Engineer: An arginine on a target loop meets side chains from two binder helices at once. The target is the beta subunit of bacterial phenylalanine--tRNA ligase, or part of it.

Target sequence: MKFSINWLREFVDLPENPEEIAELLTRAGVETENIETRGAKIDKVIVSQITASSRHPNADRLTVCEVHDGSGTKRQIVCGATNYKVGDKVPLALPGTKLPNGTEIRKSKLRGVESEGMLCSPIELGLGDDASGLLILSPDAKIGMPIGDLFPADTILDVEITPNRGDLLSHFGLAREIAA

Starting binder, a 64-residue miniprotein: QTPEEMLEEIYREYPGNQHAFFMRAHYSFRAYYEEQGLSFDENEELYDEVMELAEELYDRMENQ

Structure prediction before any mutation:
Amino acid sequence: MKFSINWLREFVDLPENPEEIAELLTRAGVETENIETRGAKIDKVIVSQITASSRHPNADRLTVCEVHDGSGTKRQIVCGATNYKVGDKVPLALPGTKLPNGTEIRKSKLRGVESEGMLCSPIELGLGDDASGLLILSPDAKIGMPIGDLFPADTILDVEITPNRGDLLSHFGLAREIAA
Amino acid sequence: QTPEEMLEEIYREYPGNQHAFFMRAHYSFRAYYEEQGLSFDENEELYDEVMELAEELYDRMENQ
């Protein structure tokens, strides 16, 4: 059975990290088969809007985008996706961002063109297996807002039993009593 | 590990995602060579060779 730590925290005061929570469950006789992260534990990824796009002068598979980041200035971003249109809102990883895959985003030149960040796909953000291109956000998404507000980070525990909510809360209570 | 082997690993992580593949290749190889004291800004020929290999590998894998 899979359940969300974010959901569980609505019902129990649970300050422990995911590994500690799994240990509490083990003490209560509930074995965790898998721990899965979802959403973005991503610092400095924001909603942006693509305002222009042109072909990259030196690379056939790349484009050069201008984006609004909410600051009143435009950023130049080199992109490899083809599924977007000018006007689309997309996730922008600012320089200094570490993506879930370990990539650290920096200002850099891609085939001789300056790029001031990276536009993101769902798979790069850890939001699933979608490999079709950039994550196209709702037209209502507010430019400059953190992506975490749209896709809150969560951890999914896969446990051996199928408890109802009350049974699970009882297991946590017992585990804490034993640890004390 | 060779550049071609590194690129094959990246492709297996992002099959059919052109954007993710080329962005990951760029940042991975920049970090890899910087650890060896090399700068792509000072070694444009090396950078171009790596990114051309990436394009050739991507085309090959997508046409299989």

How do they fit together?

Analyst: That arginine is the target's R61, met by the binder's Q18, F22, Y58 and D59. Binder helix 2 lies across the target's L110, M118 and I105, while helix 3 faces its R111. Every structure and binding outcome here is computed, not measured.

Engineer: With the starting binder as the template, what does D59F do?

Analyst: It comes out behind in the prediction. D59, on binder helix 3, forms a salt bridge with the target's R61, whereas phenylalanine hardly reaches it. The ring seems to offer little in exchange for the lost charge pair.

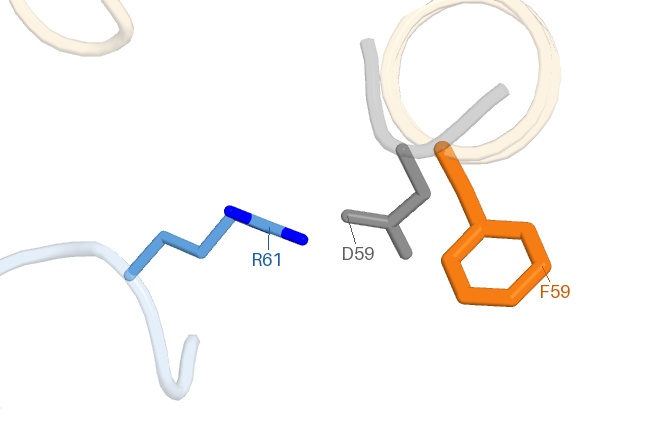
D59F beside target R61, with the old side chain gray, the new one orange and target residues blue. Only one of the repeated predictions is pictured each time, with dashes for its possible hydrogen bonds; some don't hold up in repeat predictions, and the text doesn't count them.

Engineer: And M23Y, on helix 2?

Analyst: Predicted binding is much weaker. M23 rests against the target's L110 and M118, and with tyrosine no reliable arrangement of the complex emerges. A flexible methionine may suit that nonpolar patch better than a broad, rigid ring.

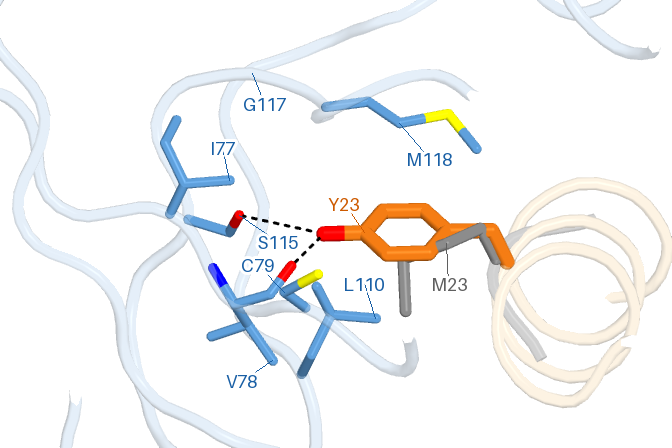
M23Y among target V78, C79, L110 and M118.

Engineer: How does Q18E+E34K fare?

Analyst: The pair is predicted to be very damaging, and the binder's placement becomes uncertain. Q18 hydrogen-bonds to the target's R61 and to the backbone of R61 and G80, while E34 pairs with its R106. Glutamate lacks glutamine's hydrogen-bond donor, and lysine would face a like charge. Either could be responsible.

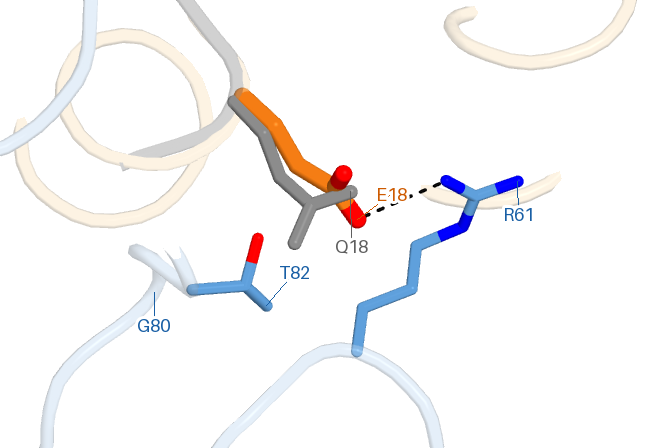
Q18E near target R61, G80 and T82.

Engineer: What about Y27H?

Analyst: That mutant falls far behind in the prediction. Y27, on helix 2, lies against the target's T103 and I105 and hydrogen-bonds to the backbone of R106. Histidine yields no trustworthy complex to inspect, but a smaller, more polar ring plausibly covers those strand residues poorly.

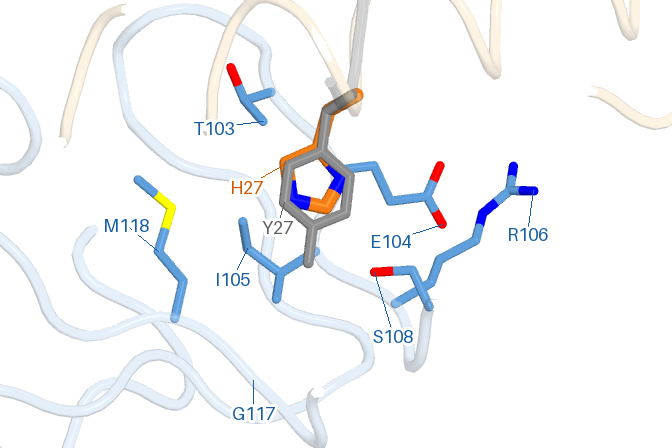
Y27H with target T103, I105, R106 and M118.

Engineer: What happens with D59Q?

Analyst: Predicted binding is weaker. The salt bridge to the target's R61 gives way to a glancing contact, and the binder's E55 also loses its bridge to R111, settling against R61 instead. A polar side chain alone apparently cannot stand in for the charge. The starting binder is still the template.

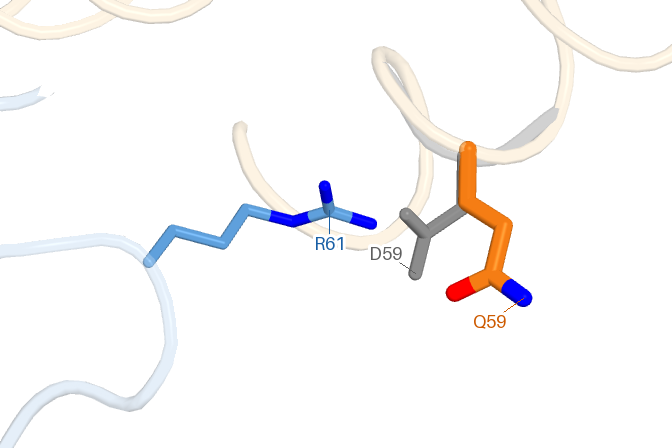
D59Q next to target R61.

Engineer: And E34D?

Analyst: It comes out ahead in the prediction and becomes the template. Both acids form a salt bridge from helix 2 to the target's R106. Elsewhere, the binder's F22 gains packing on L62, while its Y14 loses a hydrogen bond to N101 and its Y47 stops packing on R111. The shorter side chain might hold the charge pair more neatly, but these contacts do not clearly explain the gain.

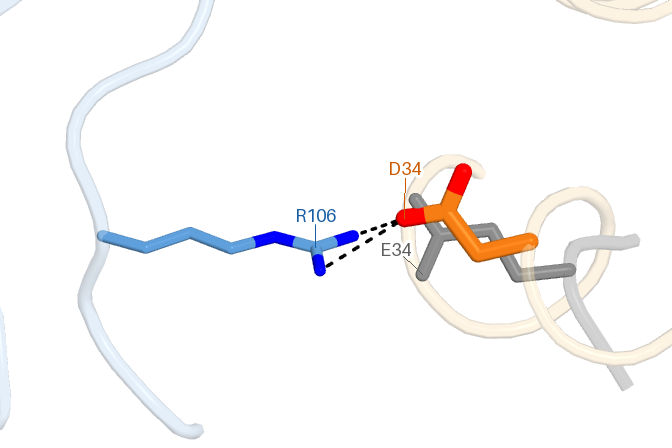
E34D facing target R106.

Engineer: On that template, what does R24K+R30L do?

Analyst: It is predicted to be advantageous, so both edits join D34 in the template. On helix 2, R24 hydrogen-bonds to the target's T103, whereas K24 bonds to the backbone of N101. L30 gives up R30's bond to the backbone of K109, keeps its own backbone bond to R106, and adds packing against that arginine. Replacing a positive charge near R106 with a nonpolar surface makes chemical sense, though the credit cannot be divided between the edits.

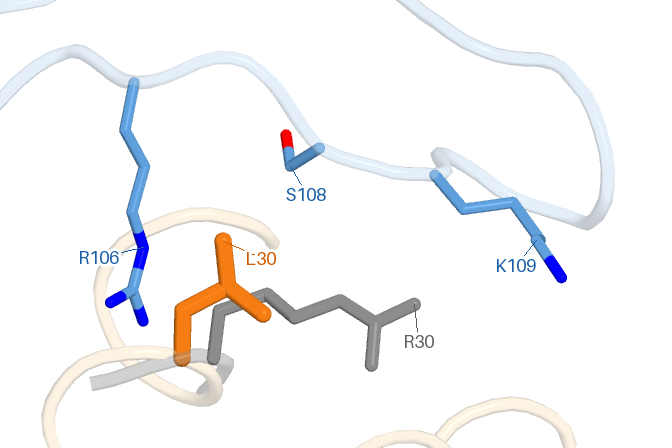
R30L alongside target R106, S108 and K109.

Engineer: How about M23I+D34Q?

Analyst: Binding is predicted to weaken. M23 touches the target's C79, L110 and M118, but the shorter, branched isoleucine retains only M118. Q34 merely grazes R106, where aspartate makes a salt bridge. Packing and charge pairing are lost together, so neither can take the blame alone.

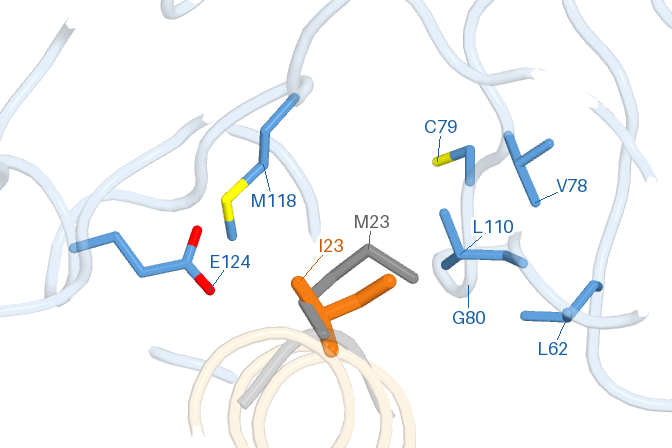
M23I amid target C79, L110 and M118.

Engineer: What comes of L30Q+D59Q?

Analyst: This mutant lands behind the template in the prediction. Q30 still lies against the target's R106 and adds a hydrogen bond to S108, but loses its backbone bond to R106. Q59 finds no lasting partner, and the binder's Q18 loses its bonds to the backbone of R61 and G80. D59Q is unfavorable alone in the starting binder, so it may account for the result without L30Q.

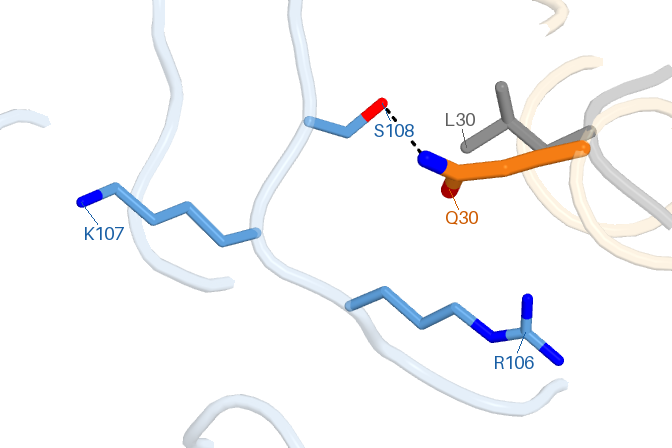
L30Q near target R106, K107 and S108.

Engineer: And Y27F+E55F?

Analyst: The pair is predicted to be tolerated, with no real gain, so the template stays. F27 covers the target's T103, I105 and M118 just as tyrosine does, suggesting that the ring matters more than the hydroxyl. On helix 3, E55 pairs with R111 and bonds to the backbone of D60, but also sits near D60's negative charge. F55 trades all that for packing on the target's A59, L62 and R111, perhaps an even exchange.

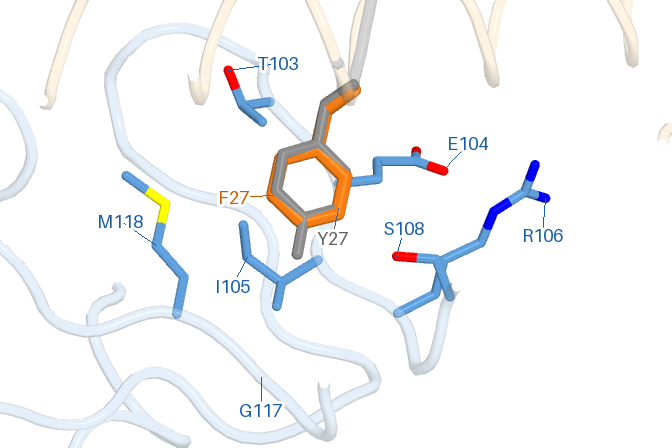
Y27F against target T103, I105 and M118.

Engineer: What does E44D change?

Analyst: Predicted binding is about the same, and the edit is not kept. E44, on helix 3, forms a salt bridge with the target's K109, while the shorter aspartate holds no steady contact. The binder's D41 picks up contacts with S108 and K109, which may compensate.

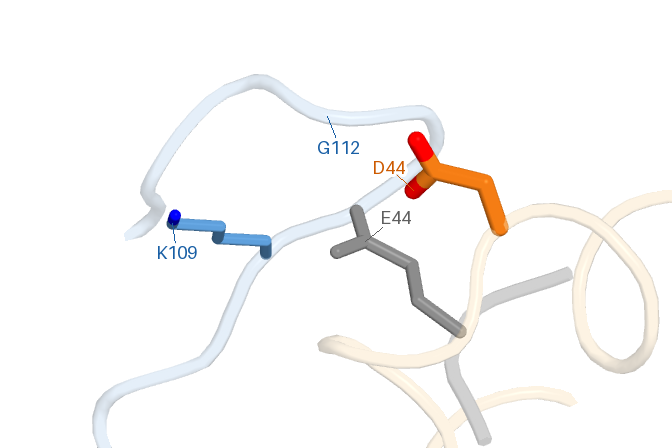
E44D with target K109 and G112.

Engineer: How does M23Y fare in the current template?

Analyst: It comes out behind in the prediction. This time the tyrosine is placed: it keeps methionine's contacts with the target's L110 and M118, exchanges C79 for V78, and hydrogen-bonds to S115 and the backbone of V78. The binder's L30, however, loses its backbone bond to R106. Accommodating the ring may shift helix 2 at a cost the new bonds do not repay.

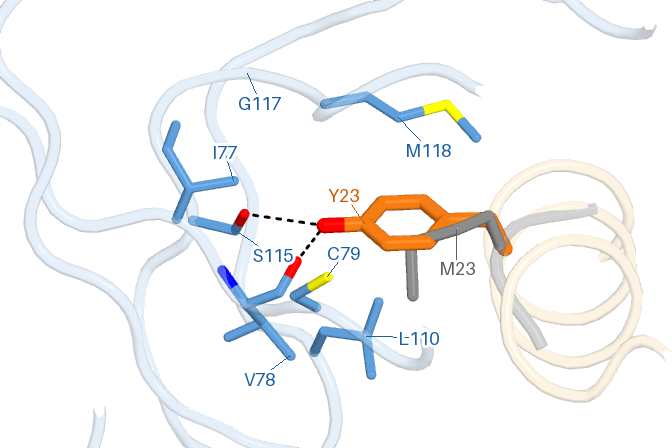
M23Y with target V78, L110, S115 and M118.

Engineer: What about L30E+D59N?

Analyst: The combination is predicted to be damaging. E30 rests against the target's R106 without forming a salt bridge, and the backbone bond goes. N59 keeps a hydrogen bond to R61 but has no charge. That fits a preference for an acid at 59, although this mutant cannot separate the two effects.

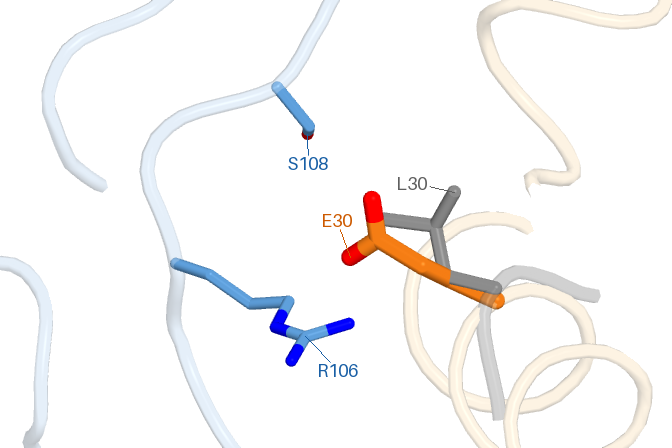
L30E beside target R106 and S108.

Engineer: And K24I+E44K?

Analyst: It draws level in the prediction, leaving the template as it is. I24 replaces lysine's bond to the backbone of the target's N101 with packing on T103 and M118. K44 loses the salt bridge to K109 and has no stable partner. Both positions look permissive, though a gain at one could mask a loss at the other.

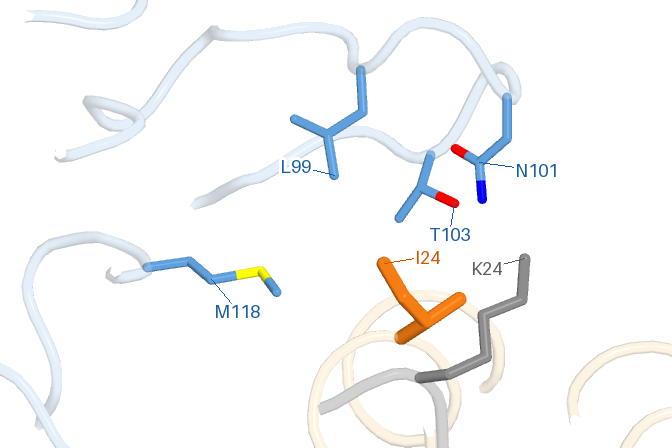
K24I near target N101, T103 and M118.

Engineer: What is the outcome for H26Y?

Analyst: Predicted binding is far weaker. H26, on helix 2, hydrogen-bonds to the target's S108 and packs on L110. Tyrosine keeps both and adds packing on S108 and K109, plus a bond to K109's backbone. Meanwhile the binder's H19, F22 and F40 lose packing on C79, L62 and K109, respectively. The larger ring may unseat the binder, but the contacts alone do not explain so large a drop.

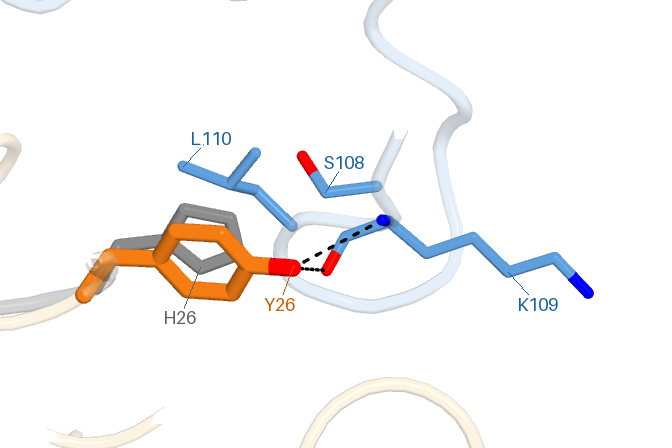
H26Y against target S108, K109 and L110.

Engineer: And H26K+D59K?

Analyst: It comes out far behind in the prediction, with no dependable placement of the binder. The edits remove the histidine that meets the target's S108 and L110 and the acid that pairs with R61. Lysines near K109 and R61 could both be repelled, and their shares are unknown.

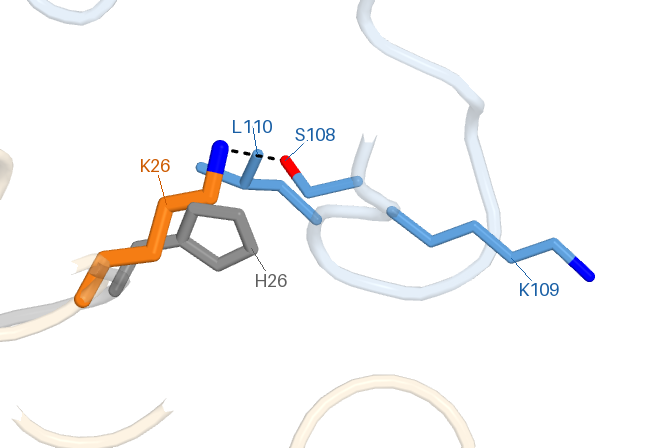
H26K with target S108, K109 and L110.

Engineer: Which design is best overall?

Analyst: The template carrying R24K+R30L+E34D. It comes out far ahead of the starting binder in the prediction, with a confidently modelled interface.

Final sequence: QTPEEMLEEIYREYPGNQHAFFMKAHYSFLAYYDEQGLSFDENEELYDEVMELAEELYDRMENQ

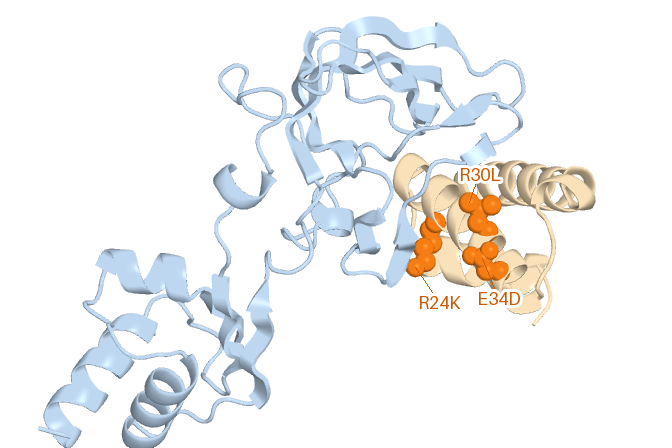
The final complex, with the target pale blue, the binder pale orange and the side chains that differ from the start as orange spheres.

Engineer: So what does this target want from a binder?

Analyst: The predictions favor a snug helix 2 flanked by acids that meet the target's arginines. On that helix, they prefer flexible methionine at 23 against L110 and M118, compact histidine at 26 beside S108, and tyrosine or apparently phenylalanine at 27 over T103 and I105. Aspartate is favored at 59 for R61 and at 34 for R106. Leucine at 30 also suits R106, though its gain comes together with K24.

The binder's Q18 and H19 bond to the target's backbone around G80, and its D48 and E52 pair with R111, but none is tested alone. Positions 24, 44 and 55 appear more forgiving. The predictions argue against tyrosine at 23 or 26, histidine at 27, removing the charge at 59 and, on evidence from paired edits, lysines facing R61 or R106. Extra contacts are no guarantee of stronger predicted binding when the side chain making them is too bulky for its place.